The target was a TfoX/Sxy family protein from Alphaproteobacteria.

Target sequence: MNRTDRPIAELKNMGPKTSVWLAEIGIHTERDLRQRGIIDAYIEVKARNPRIVNLMMLWALQGALMDINCLHLPDEIKAALKQDLINHT

Starting binder sequence: PSRRLRRALERARRLIDKLERDIGEARSEEERARNEDRLGRARRVLRDAEEAMPRVPDEEQVEFIFFHLVLLIDEEDAAELVAEHEADQ

Backbone model:
């Protein structure tokens, strides 16, 4: 299995609860996440869990794809993601 | 550190103390093992936040601690943590 086919639970920043949340919206693998896009995934997960889900979920998703701890995501990437979220409507 | 961060760290410490007590008072090996896993994860969350402290704004650390801790605990305890987090806004 190459890195793009990994189950969500194997990705950095992901755990049992976040894996379930993503599975509920049809995202089971890293490939599914990349095809769906992290902005769309974040919006759907937040809509289902609005009191718990914050921007750390979006950082966690991006960090999972980059294989880095979400707390260490570069500032320019965080800024671009915030802009993408705004632009998504 | 800011007031919100101090309070987030205090809540995290209270959670860790509760987990330590629950481990000592566990009535089954399954309960003990579950809470030991939770304790290890909670300690890692705090260590990661502290290591990032010089580089990451306090408010982002608050959200990081909240997001990852709320996902470790039972829904009843999570509701209390959510309410306290919201009260600090």
């Amino acid at each position: 299995m190459n890195r793009t086919d990994r189950p969500i639970a194997e990705l950095k920043n992901m755990g049992p609860k976040t894996s379930v949340w993503l599975a509920e919206i049809g995202i089971h693998t890293e490939r599914d996440l990349r095809q769906r896009g992290i902005i769309d995934a974040y919006i759907e997960v937040k809509a289902r869990n609005p009191r718990i889900v914050n921007l750390m979920m979006l950082w966690a998703l991006q960090g999972a794809l980059m294989d880095i701890n979400c707390l260490h995501l570069p500032d320019e990437i965080k800024a671009a993601l915030k802009q993408d979220l705004i632009n998504h409507t | 550190p800011s007031r919100r961060l101090r309070r987030a760290l205090e809540r995290a410490r209270r959670l860790i103390d509760k987990l330590e007590r629950d481990i000592g008072e566990a009535r089954s090996e399954e309960e003990r093992a579950r809470n030991e896993d939770r304790l290890g994860r909670a300690r890692r969350v705090l260590r990661d936040a502290e290591e990032a402290m010089p580089r990451v704004p306090d408010e982002e650390q608050v959200e990081f601690i909240f997001f990852h801790l709320v996902l470790l605990i039972d829904e009843e305890d999570a509701a209390e943590l959510v309410a306290e987090h919201e009260a600090d806004q």

All structures and binding effects described here were computed rather than measured.

The first round made the swap E86P in helix 4 of the binder. All told, this variant was predicted to bind the target far more weakly. E86 had formed a salt bridge with target R51, whereas proline made no lasting contact. Binder E63, F66 and F67 also lost contacts, with target N54, I52 and W21 respectively. Proline cannot donate a backbone hydrogen bond, so it may have disturbed the helix as well as removing the charge. The starting design remained the parent sequence.

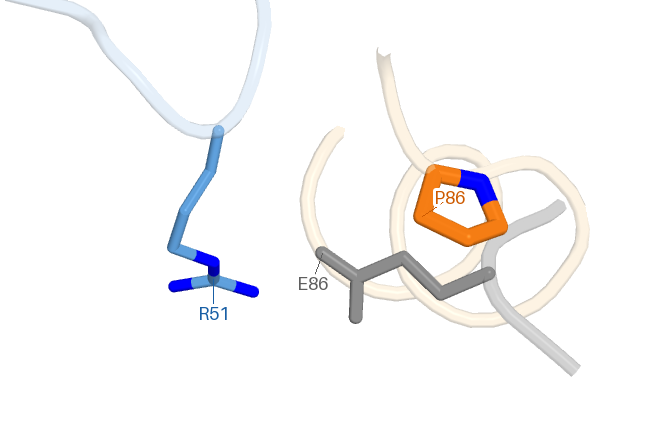
The E86P swap beside target R51, with the old side chain in gray, the new one in orange and the target in blue. Here and below, any dashes link polar atoms that lie close in one sampled model; the text goes by what most predictions agree on, which may be fewer bonds.

The second round tried L72A in helix 3, and the computed verdict was beneficial. Neither leucine nor alanine held a contact with the target here, but binder F67 gained packing against target I52 and V53. The benefit was probably indirect, with the smaller side chain letting the helix settle differently against the target. L72A was carried into the parent sequence.

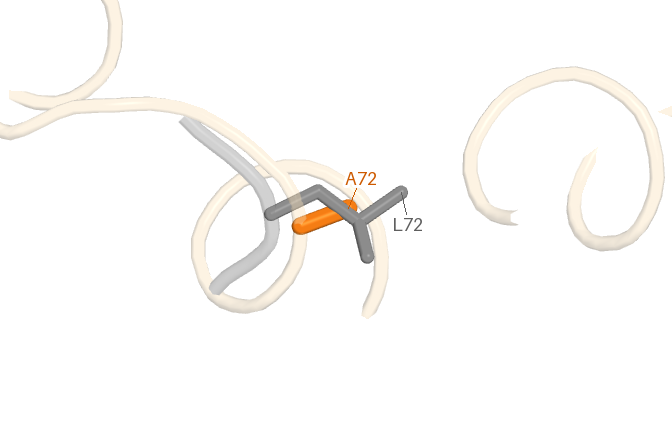
The L72A swap, with no target residue near enough to be drawn.

The next swap was E63F, also in helix 3. The sequence containing it was predicted to bind more loosely. Glutamate had made both a backbone and a side-chain hydrogen bond with target N54 while resting against target M56. Phenylalanine kept the backbone bond and lay against N54, but both it and binder E60 were left without packing on M56. A bulky hydrophobic ring seemed a poor neighbor for the polar asparagine, and the swap was dropped.

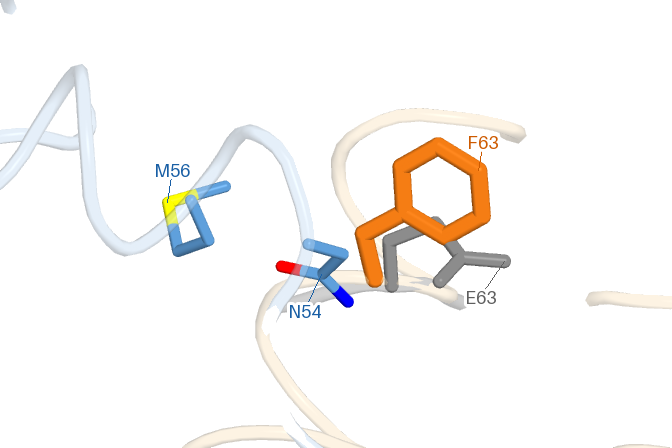
The E63F swap beside target N54 and M56.

When it came to R27E, in a binder loop, modelled binding stayed about where it had been. Neither side chain engaged the target, which probably explained why even a reversal of charge mattered so little. The parent sequence kept R27.

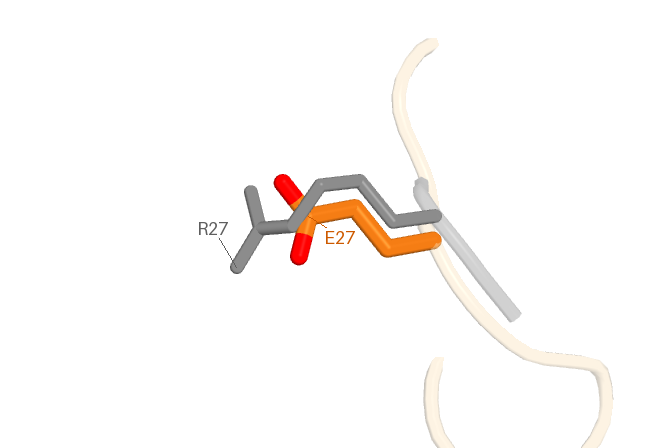
The R27E swap, with no target residue within drawing distance.

Where E63D was made in helix 3, the binder's predicted affinity was essentially preserved. Aspartate carries the same charge as glutamate on a side chain one carbon shorter. It lost the side-chain hydrogen bond to target N54, but kept the backbone bond and packed against target N54 and M56. The side-chain bond therefore appeared dispensable, at least with an acidic residue in place. With no clear gain, the parent sequence retained E63.

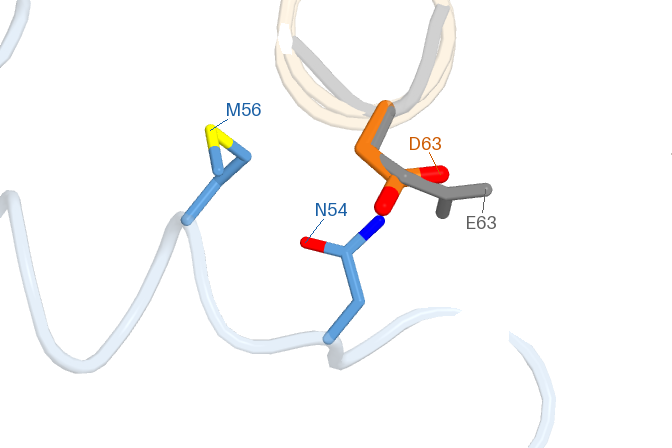
The E63D swap with target N54 and M56.

The sixth round placed R55L in a binder loop. All told, the variant bound much like the parent sequence in the prediction. Arginine had hydrogen-bonded to target H72, and leucine found no regular partner. Packing against target L71 meanwhile passed from binder A52 to binder D48. The lost hydrogen bond may have been worth little, as is common when water can satisfy the same groups. The swap was not kept.

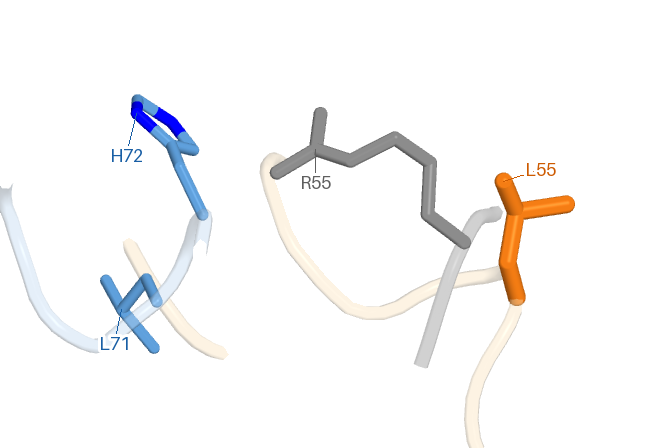
The R55L swap near target L71 and H72.

The following round tested I73A, in the loop after helix 3, and the prediction judged it beneficial. Isoleucine had made no persistent contact with the target, whereas alanine formed a backbone hydrogen bond with target K17. Binder R55 also gained a hydrogen bond to the backbone of target L71. An alanine side chain cannot form hydrogen bonds, so removing the bulky, branched isoleucine probably helped by letting the main chain approach K17. I73A joined L72A in the parent sequence.

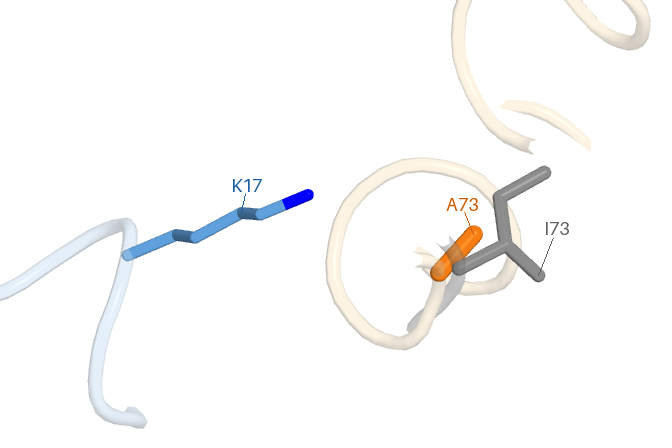
The I73A swap beside target K17.

The sequence containing D48A, a swap in helix 2, was computed to bind with nearly unchanged tightness. D48 had hydrogen-bonded to target N69 in the starting design, but in the current parent sequence it only grazed target N69 and L71. Alanine still brushed the latter. There was apparently little interaction left to lose, and D48 stayed.

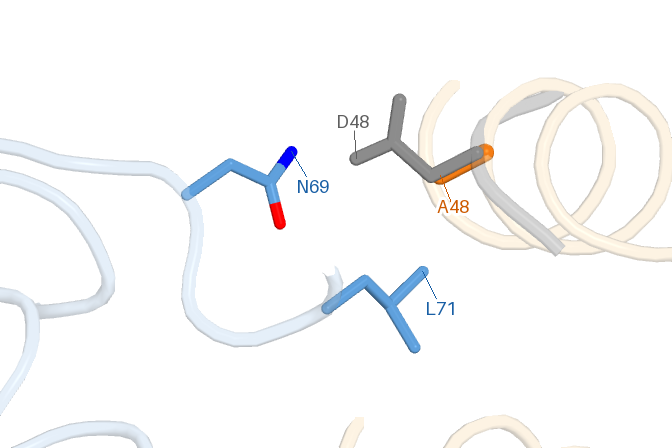
The D48A swap near target N69 and L71.

As for L71R, in the binder's helix 3, predicted binding got far worse. The leucine had nestled against target K17, T18 and W21. Arginine still lay against K17 and W21 and made a backbone hydrogen bond with K17, but it lost T18. This patch, which offered an aromatic ring and the hydrocarbon part of a lysine, probably suited a compact hydrophobic side chain. Arginine instead brought a charge that is costly to shield from water, and placed it near the like charge of K17. The parent sequence kept its leucine.

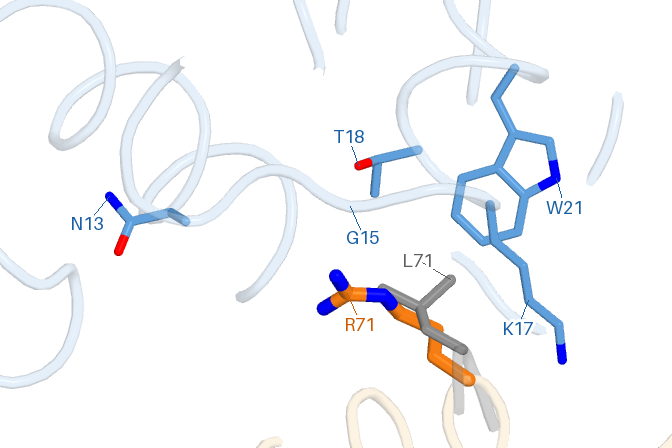
The binder's L71R swap among target N13, G15, K17, T18 and W21.

Where R41A was made in helix 2, computed affinity held roughly steady. Arginine had leaned on target P16, and the much shorter alanine no longer did so. That contact seemed to contribute little, but removing it brought no advantage either, so R41 remained.

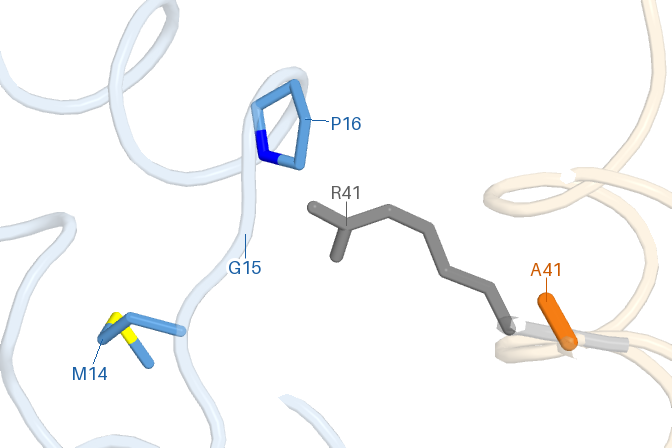
The R41A swap near target M14, G15 and P16.

The eleventh round made the loop swap R55Y. All told, the variant was expected to bind about as strongly as the parent sequence. By now arginine was hydrogen-bonding to both target H72 and the backbone of target L71, and tyrosine maintained neither bond. Together with R55L, this suggested that the binder did not depend on this side chain, however well connected it looked. The swap was set aside.

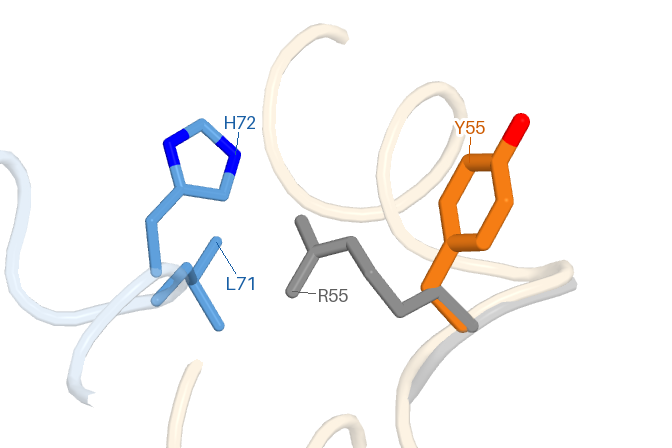
The R55Y swap beside target L71 and H72.

E63D was then tried again in helix 3, this time with I73A present, and the modelled effect was inconsequential. Aspartate once more kept the backbone hydrogen bond to target N54 and packed against it while giving up the side-chain bond. Here it also lost the packing on target M56. That particular loss was thus unlikely to be the whole explanation for E63F. The parent sequence was unchanged.

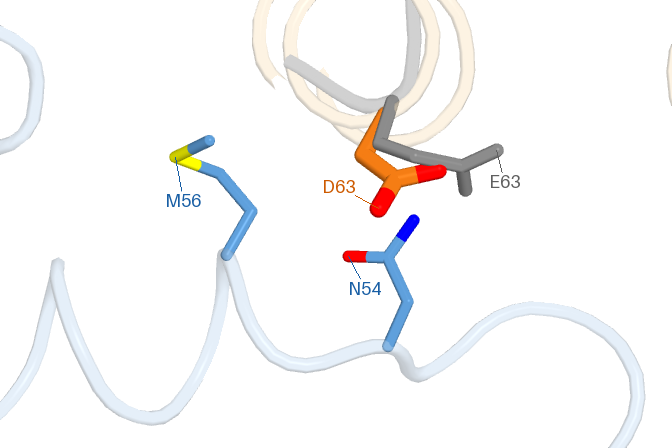
The E63D swap alongside target N54 and M56.

The sequence containing V82A, in helix 4, bound the target more loosely in the prediction. Valine had packed against target R51, which alanine scarcely reached, and binder R55 lost its hydrogen bond to the backbone of target L71. Since the R55 bonds had seemed expendable, the lost packing was the likelier cause. Arginine has a hydrocarbon stem as well as a charged tip, so target R51 could plausibly use a nonpolar neighbor alongside its salt bridge to binder E86. V82 was retained.

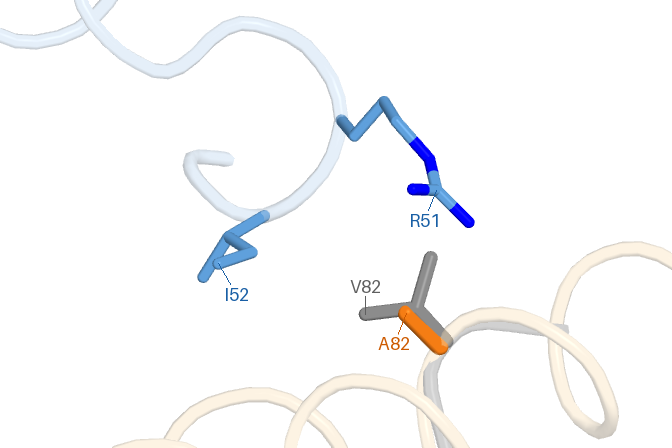
The V82A swap near target R51 and I52.

When it came to E63V in helix 3, computed binding got worse. Valine packed against target N54 and M56 but made neither of glutamate's hydrogen bonds to N54. Elsewhere, binder F67 lost target V53 and binder R55 lost its bond to the backbone of target L71, although binder H68 gained packing on target C70. Valine branches close to the backbone and may have shifted the helix. Across the swaps at position 63, aspartate was tolerated and both hydrophobic residues were unfavorable, which suggested a preference for polarity or negative charge. E63 stayed.

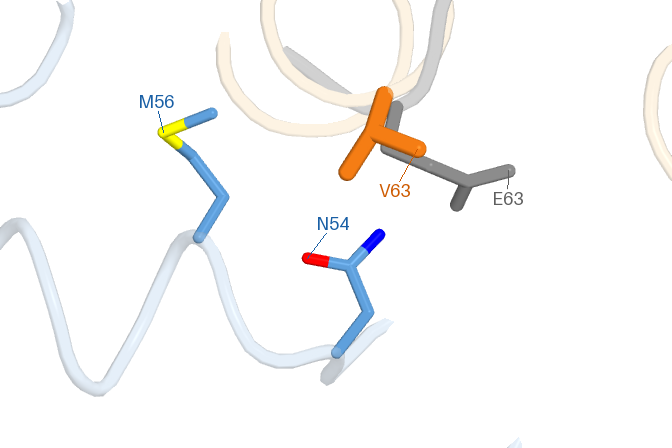
The E63V swap with target N54 and M56.

Where Q61L was made in helix 3, predicted affinity climbed. Glutamine had held no contact with the target, and leucine only skimmed target L71. So faint a contact did not by itself explain the gain. Leucine may have stabilized the helix or better suited the nonpolar edge of the interface. Q61L was added to the parent sequence.

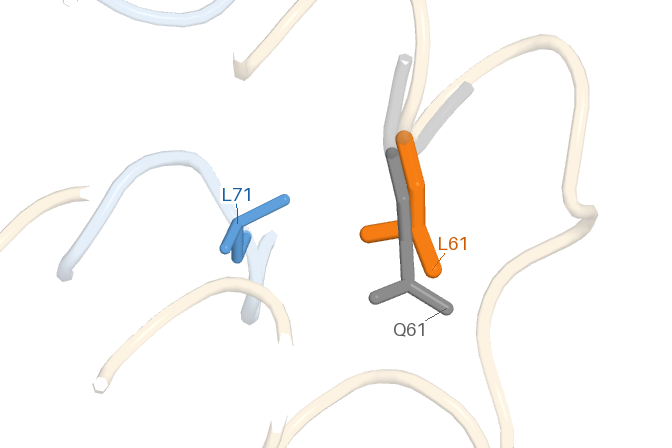
The Q61L swap beside target L71.

The next round tried F64Y in helix 3, and the computed verdict was neutral. Tyrosine packed against target M56, C70 and L71 just as phenylalanine had. The shared aromatic ring probably did the work, with the added hydroxyl accommodated at little cost or benefit. The parent sequence kept F64.

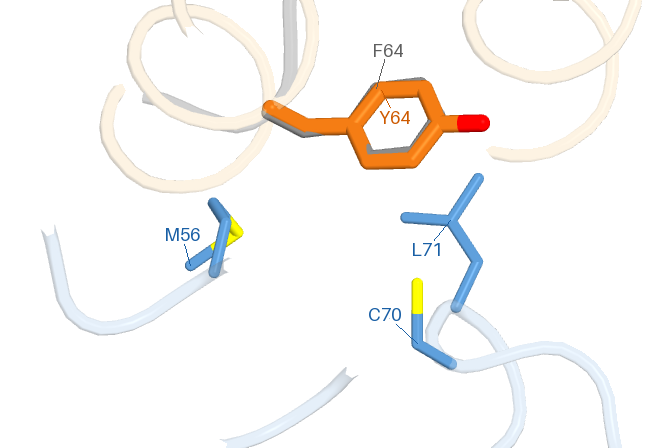
The F64Y swap among target M56, C70 and L71.

The best design carried Q61L, L72A and I73A. It was predicted to bind far better than the starting design, and its interface was modelled with confidence.

Final binder sequence: PSRRLRRALERARRLIDKLERDIGEARSEEERARNEDRLGRARRVLRDAEEAMPRVPDEELVEFIFFHLVLAADEEDAAELVAEHEADQ

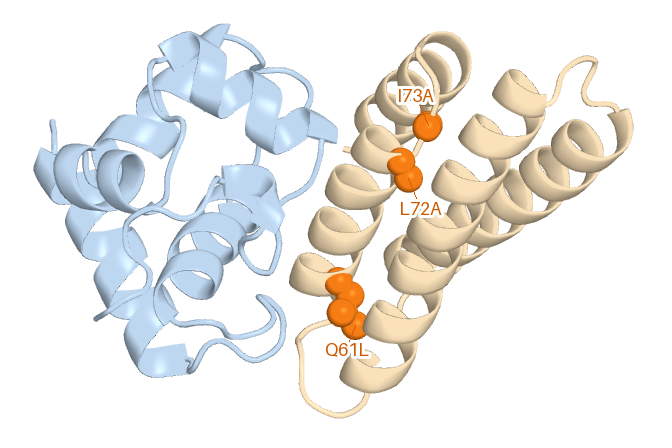
The whole final complex, with the target in pale blue, the binder in pale orange and the side chains changed by Q61L, L72A and I73A as orange spheres.

For this target, the predictions favored an interface built on a hydrophobic face of binder helix 3. At its center, F67 contacted target W21, I52, V53, M56 and M57, while binder F66 and V70 covered target I52, although none of these three was varied. Binder position 64 accepted either phenylalanine or tyrosine, and position 71 strongly preferred leucine to arginine against target K17, T18 and W21.

Around that face, the favored design placed an acidic residue at binder position 63, with a backbone hydrogen bond to target N54, and paired binder E60 with target K78. Helix 4 met target R51 with both valine at 82 and glutamate at 86. The predictions also favored leucine at binder position 61 and small alanines at 72 and 73, in a design where binder residues 70, 71 and 73 made backbone hydrogen bonds with target K17. Binder positions 27, 41, 48 and 55 tolerated the swaps tried. The choices to avoid, by these predictions, were a hydrophobic residue at 63, a side chain as short as alanine at 82 and, above all, arginine at 71 or proline at 86.